Designing a minibinder against CutA

The target is the divalent-cation tolerance protein CutA from unclassified Candidatus Peregrinibacteria.

Target sequence: MEQLFYITTKNKAEAKKIGRVLVKEKLATCINCWGGVDSVYWWKGKIEETKEGVLLVKTTEQLKRAVVKRIKELHSYEEPSIIGL

Starting binder sequence: MTKEEKIERLLSLFKTYEELYKEFLELDDKPNADFAFALMDKAQKALKALKENGDDEEVDEEIEKLLKIMENIMLLMIEEVRESKNEEEISSN

Computed backbone of the complex, before any changes:
Amino acid sequence: MEQLFYITTKNKAEAKKIGRVLVKEKLATCINCWGGVDSVYWWKGKIEETKEGVLLVKTTEQLKRAVVKRIKELHSYEEPSIIGL
Amino acid sequence: MTKEEKIERLLSLFKTYEELYKEFLELDDKPNADFAFALMDKAQKALKALKENGDDEEVDEEIEKLLKIMENIMLLMIEEVRESKNEEEISSN
Repeated sequence: MEQLFYITTKNKAEAKKIGRVLVKEKLATCINCWGGVDSVYWWKGKIEETKEGVLLVKTTEQLKRAVVKRIKELHSYEEPSIIGL
Repeated sequence: MTKEEKIERLLSLFKTYEELYKEFLELDDKPNADFAFALMDKAQKALKALKENGDDEEVDEEIEKLLKIMENIMLLMIEEVRESKNEEEISSN
């Protein structure tokens, strides 16, 4: 009956943006989002950090395909990681 | 990873999500309580699938992927509970 999706986004702000659209359009009953794991590395003599966002979506089996389609439309990555749980 | 290790990790996930569910209810965080409850159910269904189809390579791979994702979500939720409790303590003091 219910379907969960786990999505990685560019950052927390993108996770929030996508999540809000899904709820506003009644494609998700609720969402949660977090800032992701920090990636720390050297680049051109400086320490660089990147933070991906995590979006967790709760929806229905009936809406699961519409949710995936909508996430792909909104996501900044061309091939986003969208994993059904 | 062995079947026994997967069972142990899924049981640990179930127990941890049960505690998170109770914690989020106490914090009056209904969205996260609902997520924790749904993830408890997912862990239980994964245990059933493992017991019924544990020799199936596709089921085995799906459960390993699920474990990693659910453990990552668990860690994010544990930190969120800790942050919420710190905020309550500061406000109360």

All structures and binding outcomes here are computed predictions, not measurements.

With the starting binder as the incumbent, what does the replacement I73V in its third helix do?

Result: Predicted binding is essentially unchanged, and the incumbent stays. I73 rests against target Y6 and L56, while the shorter valine reaches only Y6. The L56 contact appears dispensable here.

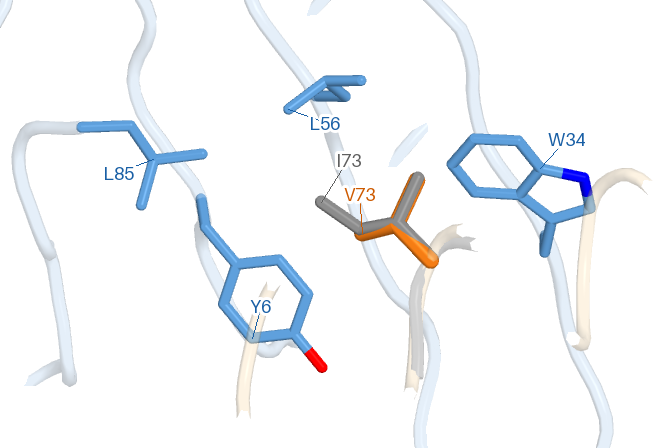
I73V near target Y6, W34, L56 and L85, with the old side chain gray, the new one orange and target residues blue. Dashes in these pictures mark polar contacts in a single prediction; only those that persist from model to model count as bonds in the text.

How does a candidate with F35Y and A38L, both in the second helix, fare?

Result: It is predicted to weaken binding and is dropped. F35 lies against target L4, C30, I31, N32, L56, V57 and K58. Tyrosine keeps all but V57 and hydrogen-bonds to the C30 and L56 backbone. L38 presses on target E2 and L4, which alanine only grazed, and binder D34 gains a salt bridge to target K58. These added contacts do not explain the decline.

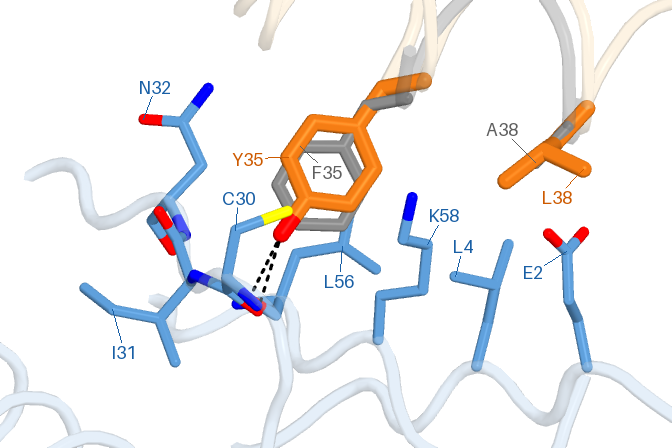
F35Y and A38L with target E2, L4, C30, I31, N32, L56 and K58.

What happens with A38G and L76T?

Result: The predicted effect is strongly negative, so the incumbent stands. The candidate cannot be placed reliably on the target. Threonine may be too short and polar to cover target W34 and V54 as L76 does, and glycine may loosen the second helix.

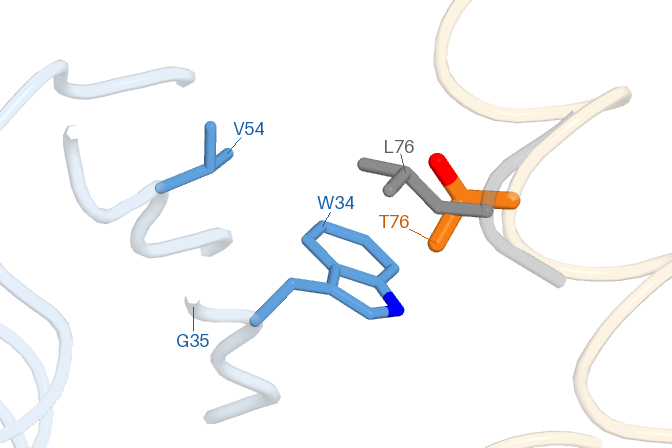
L76T with target W34, G35 and V54.

What if D34N, F35L, L39F and L76Y are combined?

Result: The modelled interface deteriorates, and none is kept. The binder shifts. N34 loses a faint contact with target K58, L35 retains only target L4 and L56, and F39 trades L4 for L56 and L85. Y76 holds target W34 but leaves V54 to hydrogen-bond with the G35 backbone. The new contacts seem not to repay those lost.

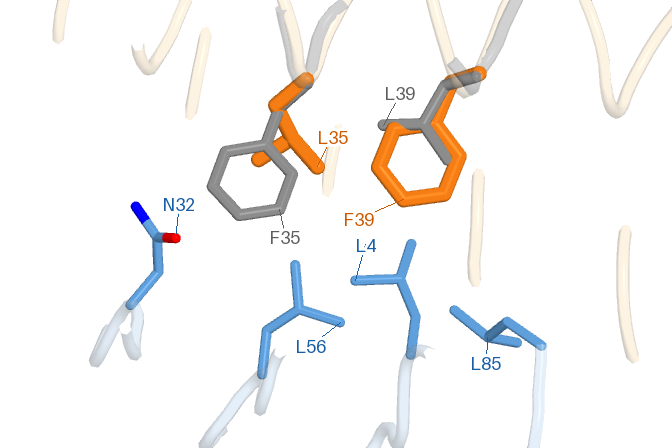
F35L and L39F with target L4, N32, L56 and L85, the old binder laid onto the new pose.

How does F35L do when paired with K42Y?

Result: The pair is predicted to diminish binding sharply and is discarded. L35 touches only target L56. Y42 lies against target L4 and L85 but lacks lysine's hydrogen bond to the L85 backbone, and binder L39 loses L4. Leucine probably cannot cover the aromatic ring's broad footprint, though tyrosine may contribute.

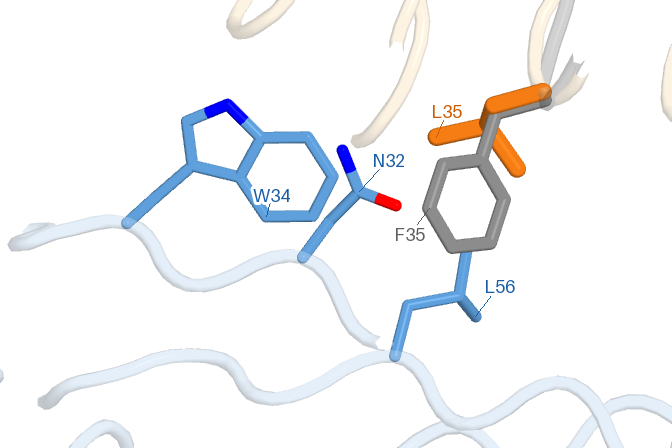
F35L with target N32, W34 and L56, the old binder laid onto the new pose.

What does K42V do by itself?

Result: It is predicted to strengthen binding, and this candidate becomes the incumbent. Valine still touches target L85, although the backbone hydrogen bond goes, as does binder M77's contact with target W34. A compact nonpolar group may suit the target leucine better than a flexible, charged one.

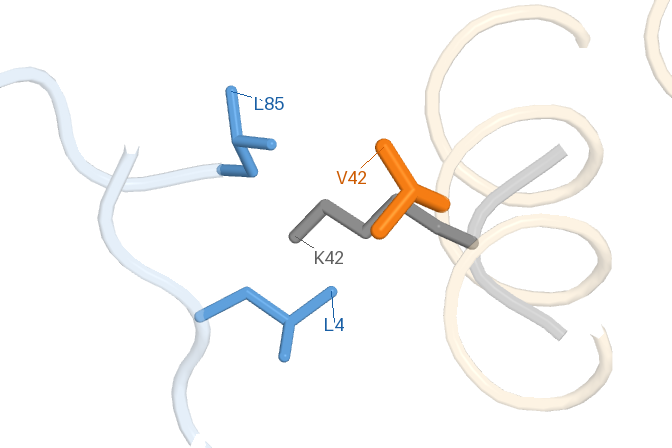
K42V with target L4 and L85.

What follows from A36Q?

Result: The modelled interface is about as good as before, and A36 stays. Neither side chain keeps in touch with the target, which likely explains the indifference. Binder M77 regains target W34 without evident benefit.

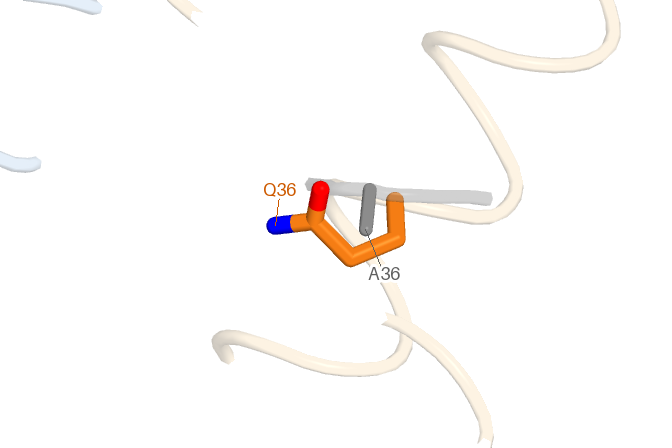
A36Q, with no target residue near enough to draw.

How does the third helix respond to N72I?

Result: The predicted effect is neutral, leaving the incumbent in place. Asparagine hydrogen-bonds to target Y6, whereas isoleucine only brushes it, suggesting that the bond adds little.

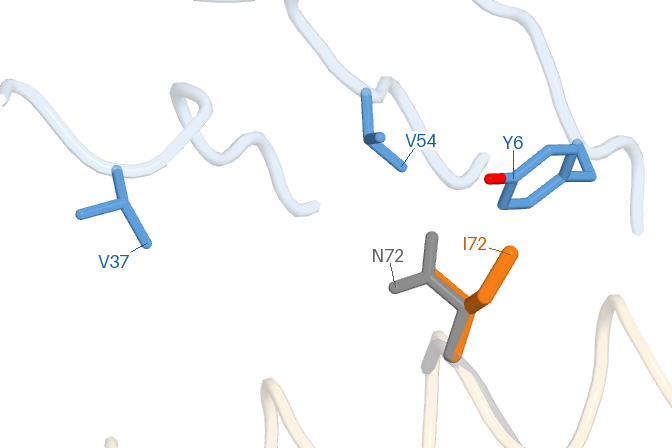
N72I with target Y6, V37 and V54.

What about N32S, F35Y, N72G and E80Q together?

Result: They are expected to hurt badly and are set aside. Binder S32 loses the hydrogen bond to target N32, G72 lets go of target Y6, and Q80 keeps a bond to target W34 but neither glutamate's packing there nor its bond to N32. Y35 again bonds to the target backbone. Its hydroxyl may be costly to bury, but the losses elsewhere could equally be responsible.

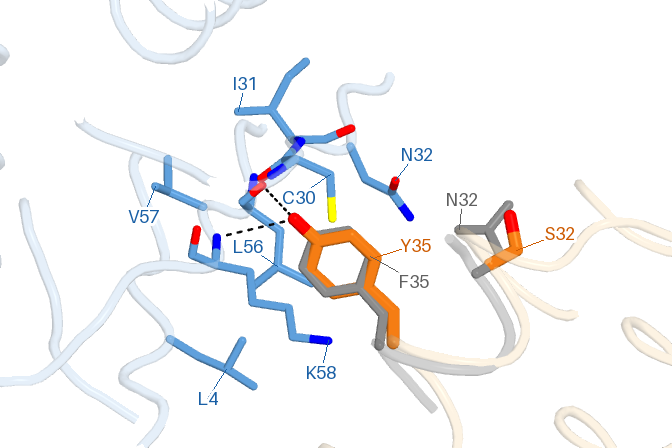
F35Y and N32S with target L4, C30, I31, N32, L56, V57 and K58.

How do P31K and I69A affect the incumbent?

Result: The modelled interface improves, and both are carried forward. Proline only grazed target C30, while lysine lies along it and hydrogen-bonds to target N32 and the I31 backbone. A69 keeps target Y6 but gives up I83 and L85. The new bonds or relief of crowding could explain the gain, as neither replacement is tested alone.

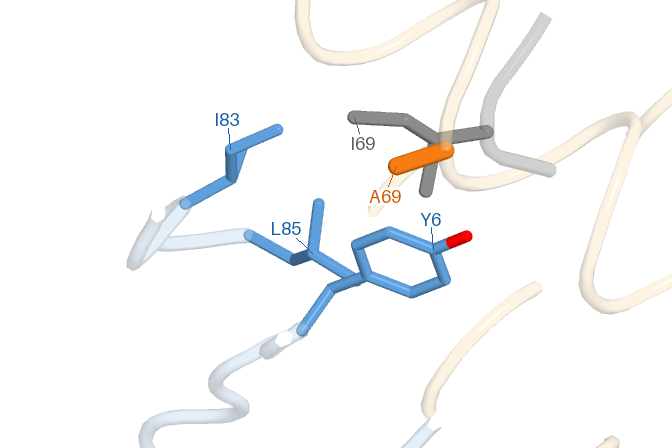
I69A with target Y6, I83 and L85.

What is the effect of A38D with N72T?

Result: Predicted binding hardly moves, and neither is adopted. D38 forms a salt bridge with target K58 but also approaches the negatively charged E2, so attraction and repulsion may cancel. T72 swaps a hydrogen bond to target Y6 for packing against it.

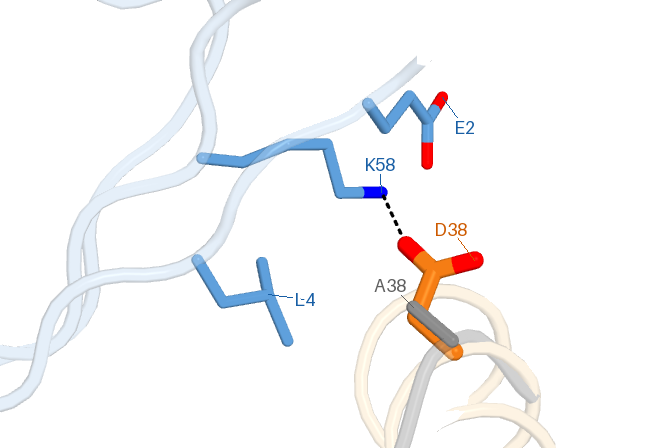
A38D with target E2, L4 and K58.

What does K45R change?

Result: It is expected neither to help nor to hurt, so K45 remains. Lysine skims target M1 and arginine skims L85. Both keep a positive charge at what seems to be the interface's fringe.

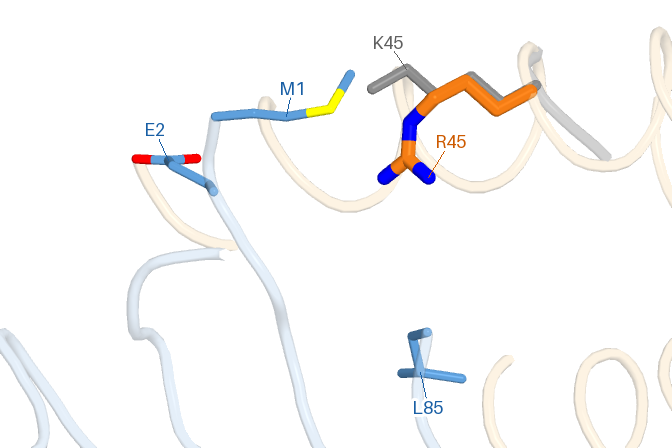
K45R with target M1, E2 and L85.

How does the candidate A69W compare?

Result: The predicted effect is severely negative, and alanine stays. No dependable bound arrangement emerges. A69 sits against target Y6, where isoleucine also fitted but tryptophan's double ring probably lacks room.

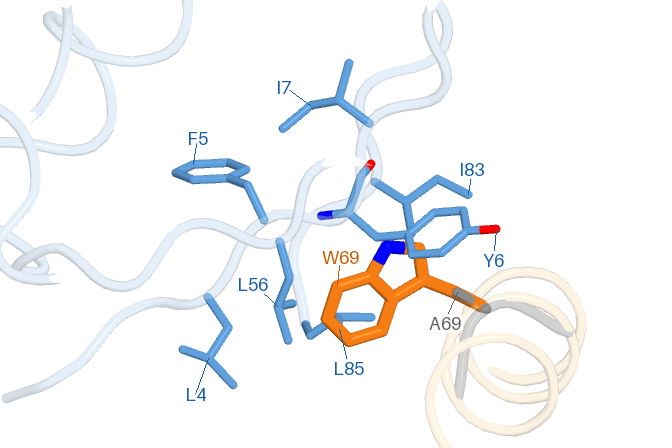
A69W with target L4, F5, Y6, I7, L56, I83 and L85, the variant laid onto the earlier design's pose.

What comes of L39Y?

Result: It is predicted to weaken binding greatly and is rejected. L39 meets target L4, but with tyrosine the binder's placement becomes uncertain. A larger ring with a polar tip likely fits poorly among the target's leucines.

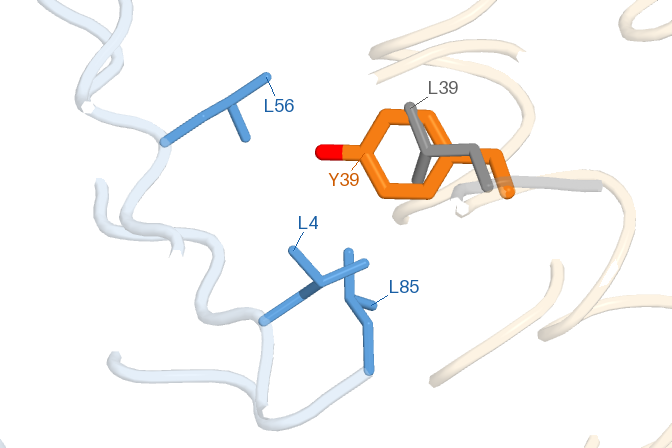
L39Y with target L4, L56 and L85.

How do N32L, K45R, L66K and N72T perform as a set?

Result: They are predicted to boost binding, and all enter the incumbent. Binder L32 and T72 exchange hydrogen bonds for packing against target N32 and Y6, respectively. K66 touches target L85 as leucine did, and R45 skims it. K45R and N72T appeared in neutral candidates earlier, which hints at N32L or L66K without isolating either.

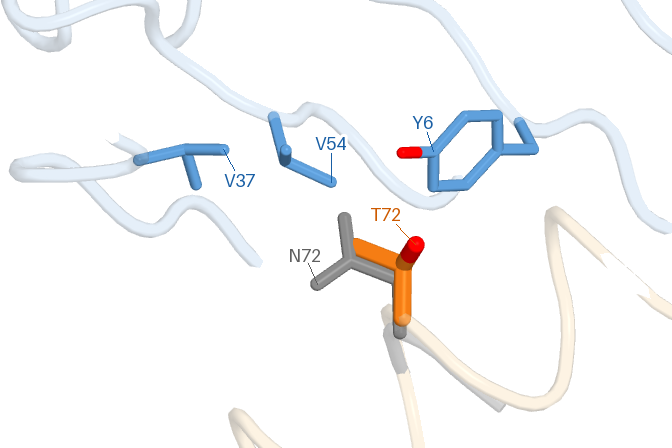
N72T with target Y6, V37 and V54.

What happens with L76A and E80N?

Result: The modelled interface deteriorates markedly, so the incumbent holds. A76 keeps target W34 but loses V54, and N80 loses both packing and a hydrogen bond with W34. Binder M77 also leaves W34, although I73 reaches it, and binder K31 loses its bond to target N32. The shorter side chains probably leave the tryptophan poorly covered.

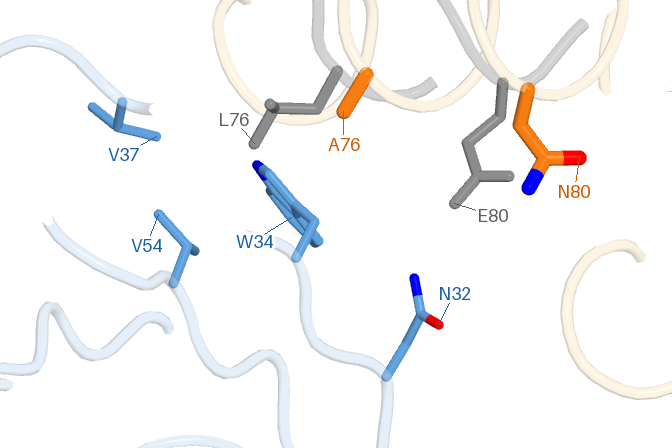
L76A and E80N with target N32, W34, V37 and V54.

What do D34E, F35R, L39G and V42I do together?

Result: They are expected to hurt considerably and are not retained. R35 hydrogen-bonds to target N32 and touches L56, but abandons most of phenylalanine's footprint and brings positive charge near target K58. G39 loses target L4, while I42 keeps L85. E34 pairs with K58 but nears the like-charged target E2. Lost hydrophobic cover is a plausible cause.

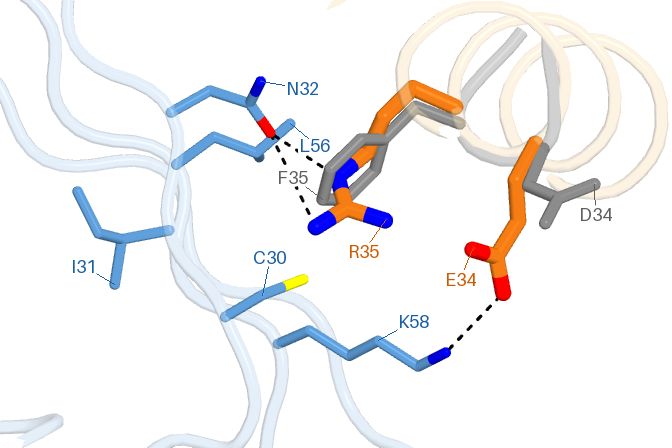
F35R and D34E with target C30, I31, N32, L56 and K58, the old binder laid onto the new pose.

How does a candidate carrying L32E, A38S, K66I and A69G fare?

Result: Predicted binding diminishes steeply, and the incumbent is kept. Binder E32 hydrogen-bonds to target N32, and S38 to target E2 and K58. However, I66 has only glancing contact with target G84 and L85, as does G69 with Y6. The new bonds may not offset looser packing, and glycine may destabilize the helix.

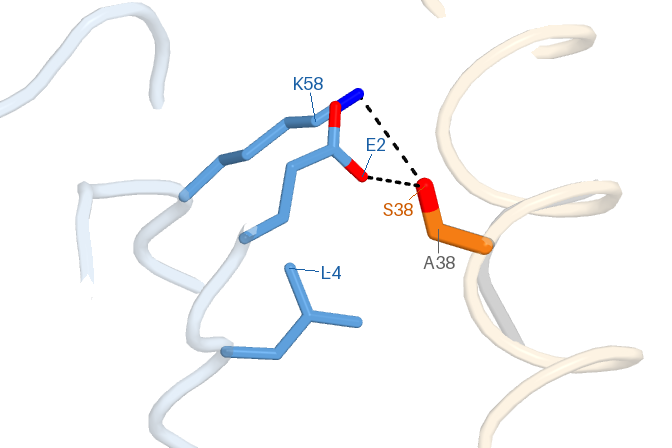
A38S with target E2, L4 and K58.

What is the outcome of L32H, V42W, K66F and A69F?

Result: The predicted effect is heavily negative, and none is adopted. The complex is too uncertain to assign contacts. Binder V42 and K66 touched target L85, and A69 touched Y6, so large rings at these positions could overcrowd the area. The part histidine plays opposite target N32 is unclear.

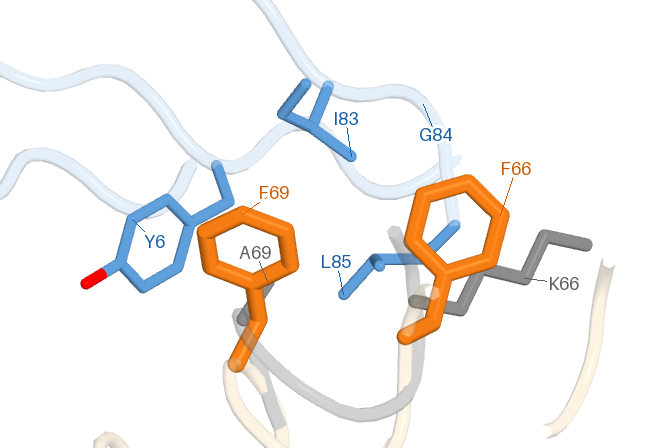
A69F and K66F with target Y6, I83, G84 and L85.

The best design overall carries P31K, N32L, K42V, K45R, L66K, I69A and N72T. It is predicted to bind far better than the starting binder, with a confidently modelled interface.

Final binder sequence: MTKEEKIERLLSLFKTYEELYKEFLELDDKKLADFAFALMDVAQRALKALKENGDDEEVDEEIEKKLKAMETIMLLMIEEVRESKNEEEISSN

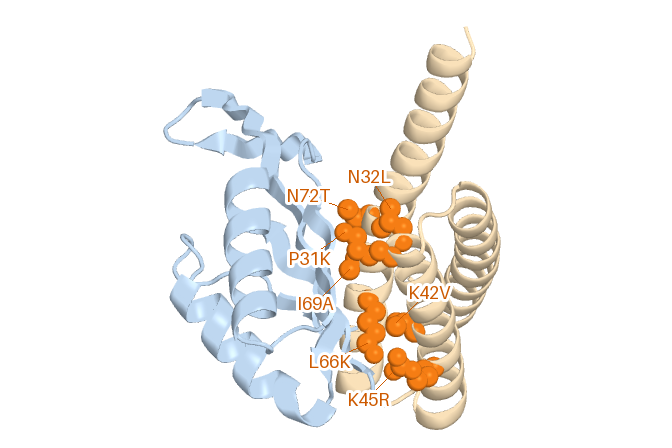
The final complex, with the target pale blue, the binder pale orange and side chains that differ from the start as orange spheres.

For this target, the predictions favor close, mostly nonpolar packing against its strands. The binder's second helix supplies F35, spanning target L4, C30, I31, N32, L56 and K58, with L39 against L4 and a compact V42 against L85. Opposite target N32, the favored pairing is a hydrogen-bonding K31 and a nonpolar L32. On the third helix, a small A69 and a nonpolar residue at 73 meet target Y6, while L76 and the long, hydrogen-bonding E80 cover target W34. Binder positions 36, 45 and 72 appear more tolerant.

The predictions disfavor tyrosine at binder position 39 and tryptophan at 69. Judging only from combined replacements, they also argue against replacing F35, shortening L76 or E80, putting large rings at 42, and placing glycine in the contacting helices. Extra hydrogen bonds or salt bridges near target E2 and K58 bring no predicted gain in these candidates.